# A nanobody against a NifU C-terminal domain protein

The target is a NIF system FeS cluster assembly NifU C-terminal domain-containing protein from candidate-phylum bacteria.

Target sequence: MEQQTKEKFIEEIERVLQVVREGLAMHGGNVELVDCEADTGKVSLRLQGACVGCPMSEMTFKAGIEEALFEMVPSVKEVIQVD

Starting nanobody, numbered sequentially: QVQLVESGGGLVQAGGSLRLSCAVSGRIDSGYLLGWFRQAPGKEREFVATITVGSGIPLYADSVKGRFTISRDTAKNMVFLQMNSLKIEDTALYYCAVHSLWRGFLLTRASAVDYWGQGTQVTVSS

Here is the predicted structure of the unmutated complex.
């Protein structure tokens, strides 16, 4: 049951990230779902491509991705960017 | 400049189906969403479904998942909403909408929509 719950959480997150990736690609960027915790709502993401290495750009993209996840996946409570 | 014209609305019995169409005039590049919102009397416009222009990836409101399907015909520059298992609660004016991913990721908010159609009425009777 916990594995199916985590699998559903991942599916919901990835559905949103697929849309986000279309927007990131316009800037040469991408995003990877590194990990998530269904019981806490914690999501760990890695930014990739041209959006990496500029802290202002990374903060702007992370904030936008976070907003989309909160909007579409209410069980998401925290979004963390990992290196 | 983008214009959106909806069609396919009408009166249908609960449990029935309708297919809405939106003809899009003008060019919409990747980085945009094409979708549907609806507005019941006395309520605000609410998100129904959207699809990415580039990859064709759909997103749905929880209230319509499993019942509605959004799709595109890129050759005819059209977007469709197939609505199955209709409920009385689905009664609303349905709007075609275009939203840009350039200004952020406000995927379901009516305030982020760049272009609206005029709407097509769907009425579900018991």

All structures were computer models, and the effects on binding were predicted from their interfaces rather than measured.

## CDR1 and CDR2 near the target's Glu22

The first mutant, G31K+V53G, had lower predicted affinity than the starting design, which served as the reference. The binder's Gly31 in CDR1 had only grazed the target's Glu22 and Met26, and Val53 in CDR2 had grazed Glu22. The mutant could not be placed reliably, and such marginal contacts did not explain the loss.

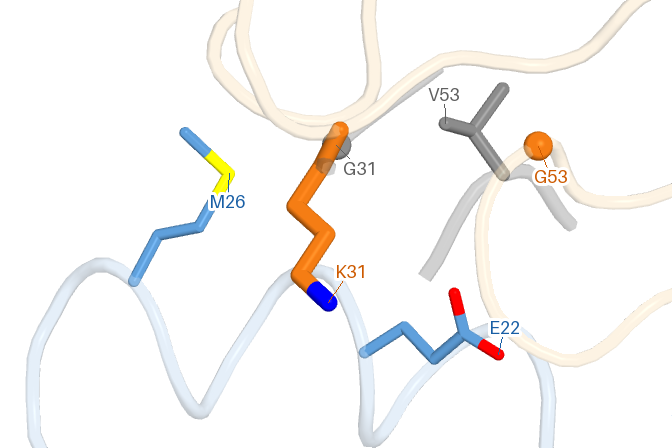
G31K+V53G beside the target's Glu22 and Met26, with old side chains in gray, new ones in orange and target residues in blue. Only one of the repeated predictions is pictured each time, with dashes for its possible hydrogen bonds; the description keeps to bonds found in a majority of the models.

With S30G+T52Q, predicted binding was greatly reduced. The binder's Ser30 had been peripheral, but Thr52 had rested against the target's Val19 and Glu22 and hydrogen-bonded to the latter. No dependable model emerged. The longer glutamine may have disturbed that close arrangement, although its effect could not be separated from that of Gly30.

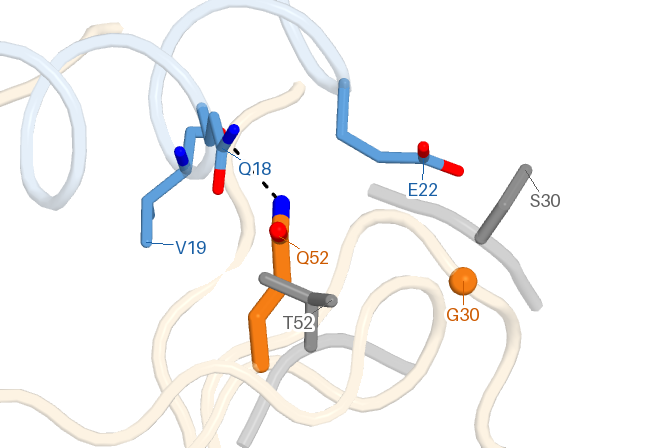
S30G+T52Q with the target's Gln18, Val19 and Glu22.

## Binder position 59 and the target's Arg15 and Val19

L59M+L101I lowered predicted affinity. The binder's Leu59 in CDR2 had lain against the target's Arg15 and Val19, and Leu101 in CDR3 against Val19, Glu22 and Gly23. The mutant's placement was uncertain. Both edits kept a hydrophobic side chain, so shape may have mattered at one or both sites.

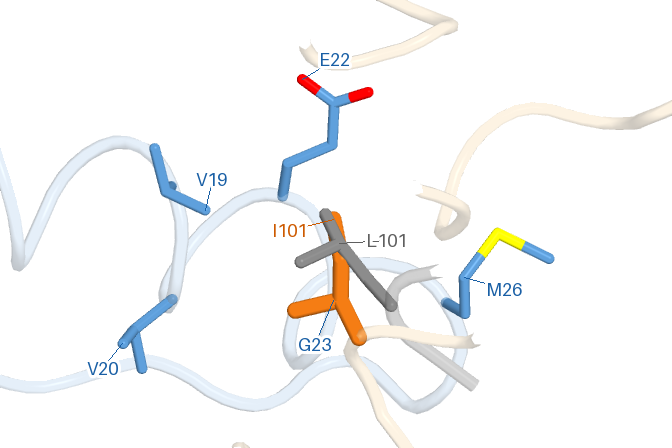
L101I among the target's Val19, Val20, Glu22, Gly23 and Met26.

Predicted binding was also reduced for L59F+L106H. Rings replaced both Leu59 and the CDR3 residue Leu106, which had touched the target's Glu67. Without a trustworthy structure, neither edit could be singled out.

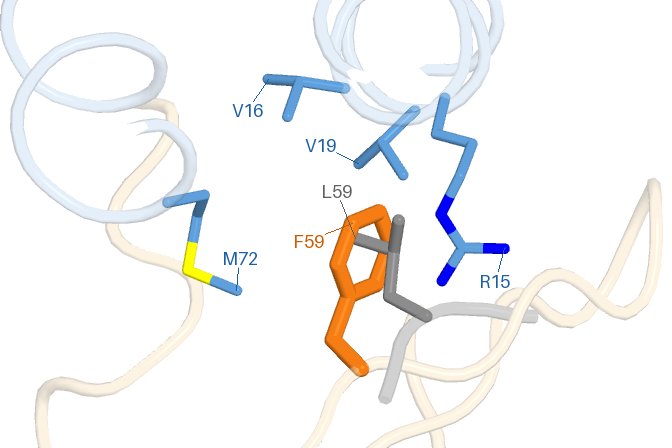
L59F with the target's Arg15, Val16, Val19 and Met72.

The single edit L59Y gave lower predicted affinity. It put a larger, aromatic side chain where leucine had met the target's Arg15 and Val19, but the model was too uncertain to show why this reference suffered from it.

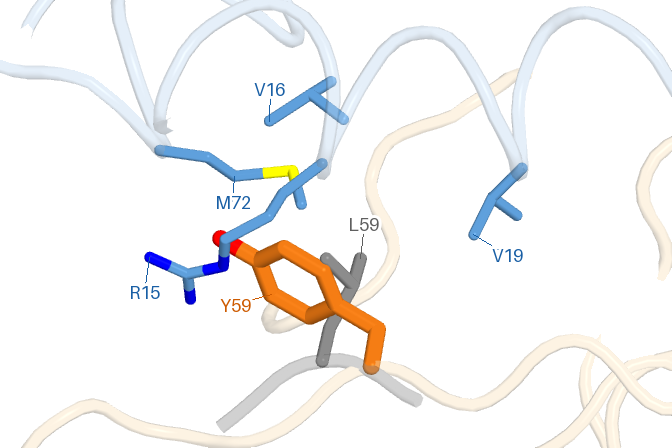
L59Y near the target's Arg15, Val16, Val19 and Met72.

For L59E, predicted affinity was far lower, and no reliable binding geometry was found. Glutamate might have paired with the target's Arg15, but leucine had also covered Val19. Bringing a charge onto that nonpolar surface probably cost more than any pairing could repay.

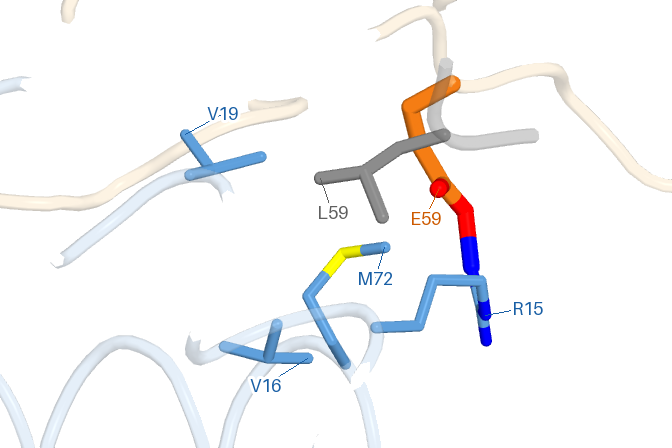
L59E beside the target's Arg15, Val16, Val19 and Met72.

## CDR3 along the target's Glu71 and Met72

L107F+T108V improved predicted binding and became the reference. The binder's Phe107 kept leucine's contacts with the target's Val19 and Ala68, and Val108 kept threonine's contacts with Glu71 and Met72. The hydrogen bonds from both positions to Glu71 disappeared, while the binder's Leu33 newly reached Val19. Better nonpolar packing apparently outweighed the lost bonds, though neither edit was tested alone.

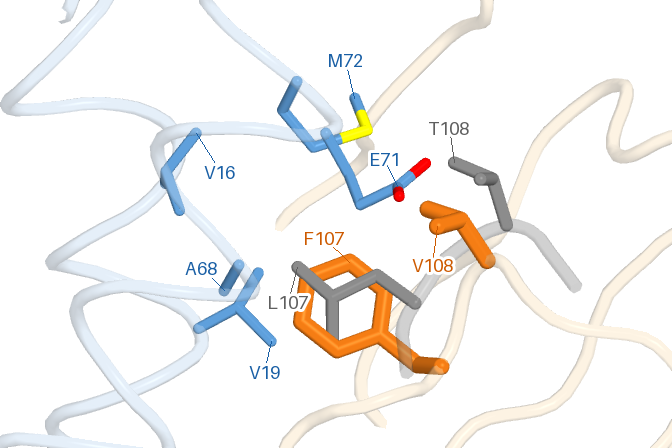
L107F+T108V with the target's Val16, Val19, Ala68, Glu71 and Met72.

F105W+R109P sharply reduced predicted binding. In the reference, the binder's Phe105 had nestled among the target's Val20, Gly23, Leu24, Gly64 and Ile65, and Arg109 had formed salt bridges with Glu67 and Glu71. The mutant had no credible placement. Tryptophan may have been too bulky, while proline removed the positive charge and would restrict the backbone; either could have been responsible.

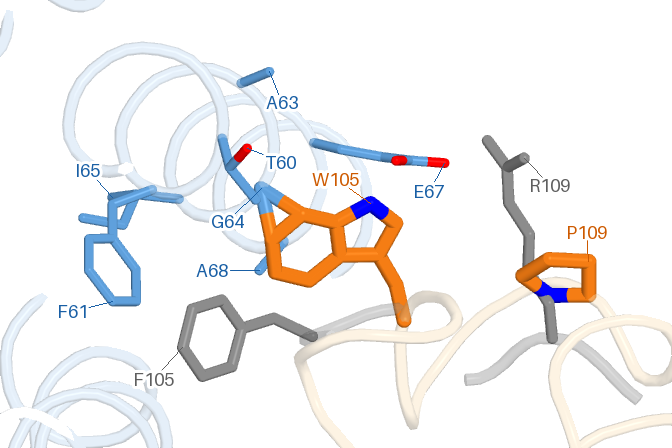
F105W+R109P with the target's Thr60, Phe61, Ala63, Gly64, Ile65, Glu67 and Ala68.

## CDR2 and CDR3 around the target's Val19 and Met72

Predicted affinity was lower with L59Q. The reference's Leu59 had touched the target's Arg15, Val16, Val19 and Met72. Glutamine hydrogen-bonded to the Arg15 backbone and stayed against Arg15 and Val19, but left Val16 and Met72. Despite new contacts for the binder's Leu101 and Arg109, Phe47 lost Met72, Phe107 lost Ala68, and the Arg109 salt bridge to Glu67 broke. The new hydrogen bond seemed a poor exchange for nonpolar coverage.

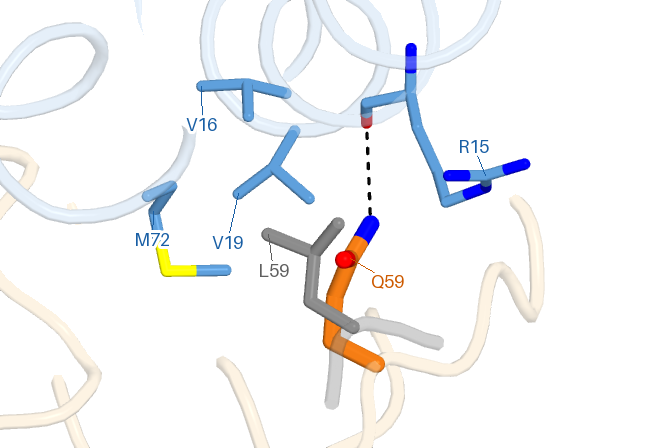
L59Q with the target's Arg15, Val16, Val19 and Met72.

G54R+V108S raised predicted affinity, and both edits were carried forward. The binder's Arg54 lay against the target's Glu22, replacing the backbone hydrogen bond made by glycine. Ser108 traded valine's packing with Glu71 and Met72 for a hydrogen bond to Glu71, which Arg109 now also leaned against. A positive charge and a hydroxyl each plausibly suited a neighboring glutamate, but their shares of the gain were unknown.

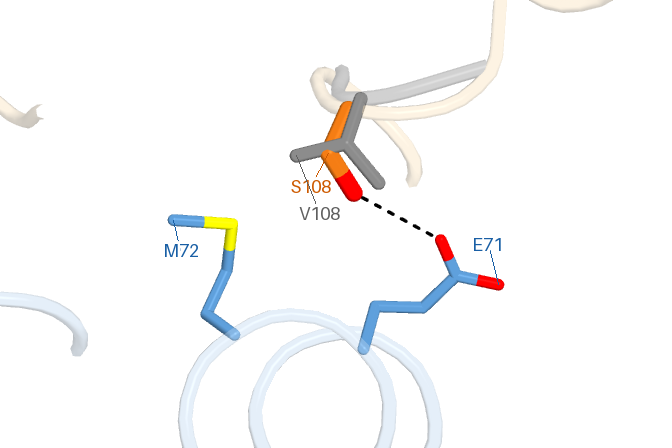
V108S beside the target's Glu71 and Met72.

Tried on this reference, L59Y improved predicted binding and was retained. Tyrosine kept leucine's contacts with the target's Arg15, Val16 and Met72 but gave up Val19. The binder's Leu106 gained Glu71, while Phe47 lost Met72, Phe107 lost Ala68, and Ser108 lost its hydrogen bond. These contacts did not clearly explain the gain. The same edit had lowered predicted affinity in the starting design, so its value apparently depended on the intervening changes at positions 54, 107 or 108.

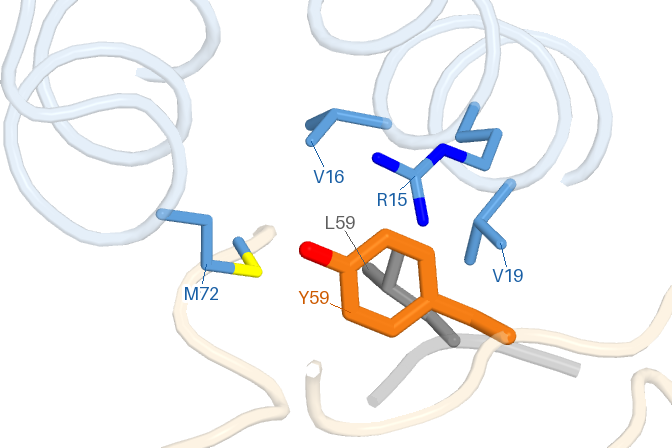
L59Y against the target's Arg15, Val16, Val19 and Met72.

## Binder positions 105, 107 and 109 in CDR3

F105E made predicted affinity much lower. The binder's Phe105 had occupied a hydrophobic patch formed by the target's Val20, Leu24, Gly64 and Ile65. The mutant could not be modelled with confidence. Most likely, glutamate both removed the ring's packing and brought a charge to a site with nothing to balance it.

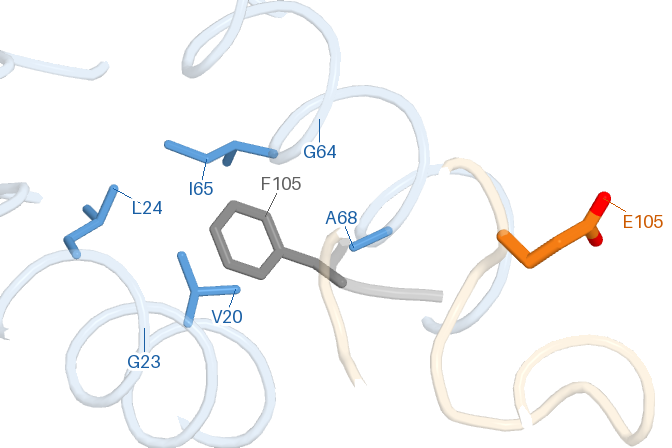
F105E laid onto the earlier design's pose, with the target's Val20, Gly23, Leu24, Gly64, Ile65 and Ala68.

A large reduction in predicted binding followed R54S+F107I. In this reference, the binder's Arg54 had both touched the target's Glu22 and hydrogen-bonded to it through the backbone, while Phe107 had spanned Val19 and Met72. The mutant's position was unresolved. Both side chains shrank, so lost reach at either site was a possible cause.

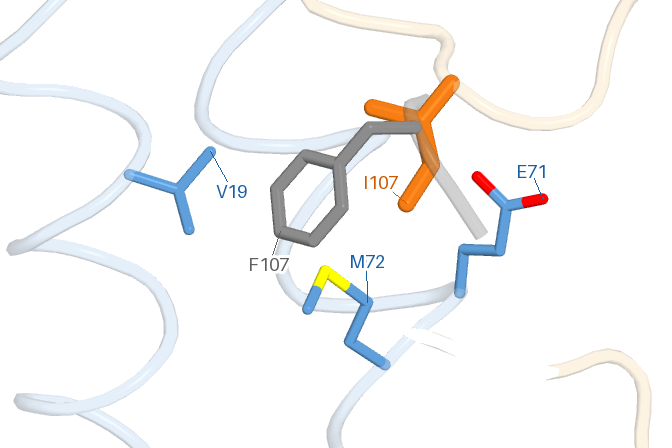
F107I with the target's Val19, Glu71 and Met72.

R109Y greatly reduced predicted binding. The binder's Arg109 had lain along the target's Glu71 and formed a salt bridge with it, which neutral tyrosine could not reproduce. No reliable structure was obtained, but this result, like the earlier proline-containing mutant, suggested that the positive charge mattered.

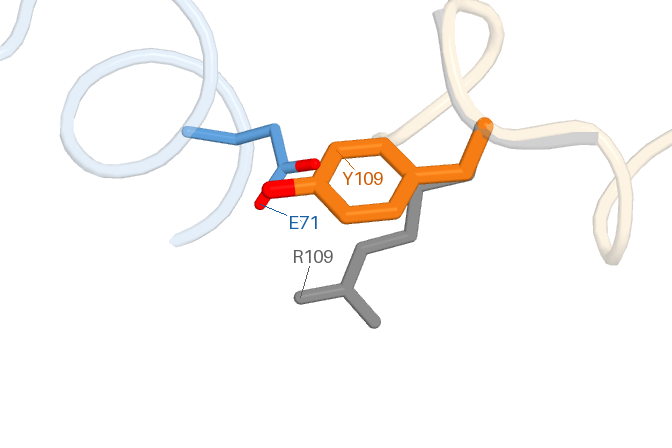
R109Y laid onto the earlier design's pose, beside the target's Glu71.

## CDR2 and CDR3 near the target's glutamates

Predicted affinity was far lower for Y59I+L106Q. The binder's Ile59 kept tyrosine's partners on the target, Arg15, Val16 and Met72, and added Val19. Gln106 hydrogen-bonded to Glu67 but gave up leucine's packing against Glu67 and Glu71. Elsewhere, the binder's Phe47 regained Met72 and Ser108 lost it. Losing the ring or the leucine could have been costly, though the contacts did not account for so large a drop.

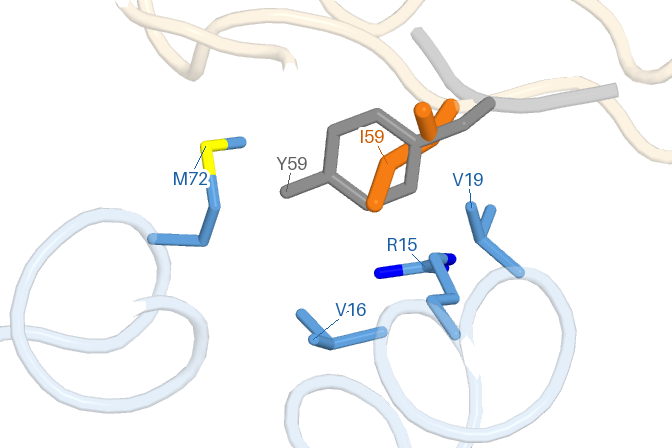
Y59I with the target's Arg15, Val16, Val19 and Met72.

With T52D, predicted binding was strongly reduced and the placement became unreliable. The binder's Thr52 had touched the target's Val19 and Glu22 and hydrogen-bonded to Glu22. Aspartate would probably repel that glutamate, and it lacked threonine's methyl group. Together with the earlier glutamine-containing mutant, this pointed to a preference for a small, neutral hydrogen-bond donor.

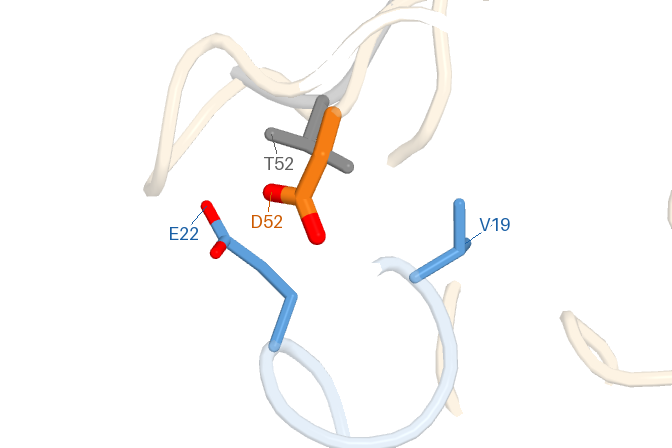
T52D laid onto the earlier design's pose, with the target's Val19 and Glu22.

S108F lowered predicted affinity. The binder's Ser108 had touched only the target's Met72, whereas phenylalanine also reached Ala68 and Glu71. Elsewhere in the binder, Arg54 gained a salt bridge to Glu22, Ile57 reached Glu22 and Tyr59 reached Val19. However, Thr52 lost Val19, Leu106 lost Glu71 and Phe107 lost Met72. The ring may have displaced its neighbors, offsetting its own wider contact.

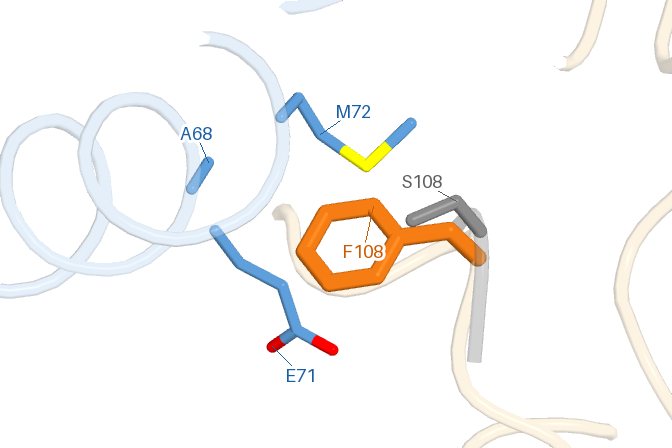
S108F against the target's Ala68, Glu71 and Met72.

## The whole interface

The best design carried G54R+L59Y+L107F+T108S relative to the start. Its predicted affinity was much higher, and its interface was modelled with confidence.

Final sequence: QVQLVESGGGLVQAGGSLRLSCAVSGRIDSGYLLGWFRQAPGKEREFVATITVRSGIPYYADSVKGRFTISRDTAKNMVFLQMNSLKIEDTALYYCAVHSLWRGFLFSRASAVDYWGQGTQVTVSS

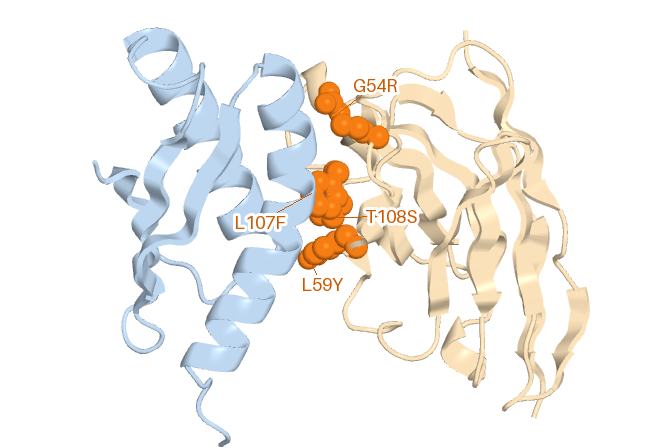
The final complex, with the target in pale blue, the binder in pale orange and side chains that differ from the start as orange spheres.

The predictions favored a binder that covered the nonpolar surface of the target's helices and met the nearby glutamates with hydrogen-bond donors or positive charge. The clearest requirements, supported by single edits, were the binder's Phe105 in the Val20, Leu24, Gly64 and Ile65 patch, a small hydroxyl-bearing Thr52 at Glu22, and a positive Arg109 at Glu71.

Position 59, facing the target's Arg15, Val16 and Met72, favored a substantial, largely nonpolar side chain. Tyrosine was preferred to leucine only once the other retained edits were present. Position 108 did better with serine than with a bulky ring. Phe107 across Val19 and Met72, Arg54 beside Glu22 and Leu106 along Glu67 and Glu71 were supported only by paired edits. The binder's Ser55 at Glu22 and Trp102 at Met26 and His27 also contributed contacts but were never varied.

The predictions argued against acidic side chains at binder positions 52, 59 and 105, against removing the charge at 109, and against glutamine at 59, where a new hydrogen bond came at the expense of nonpolar contact.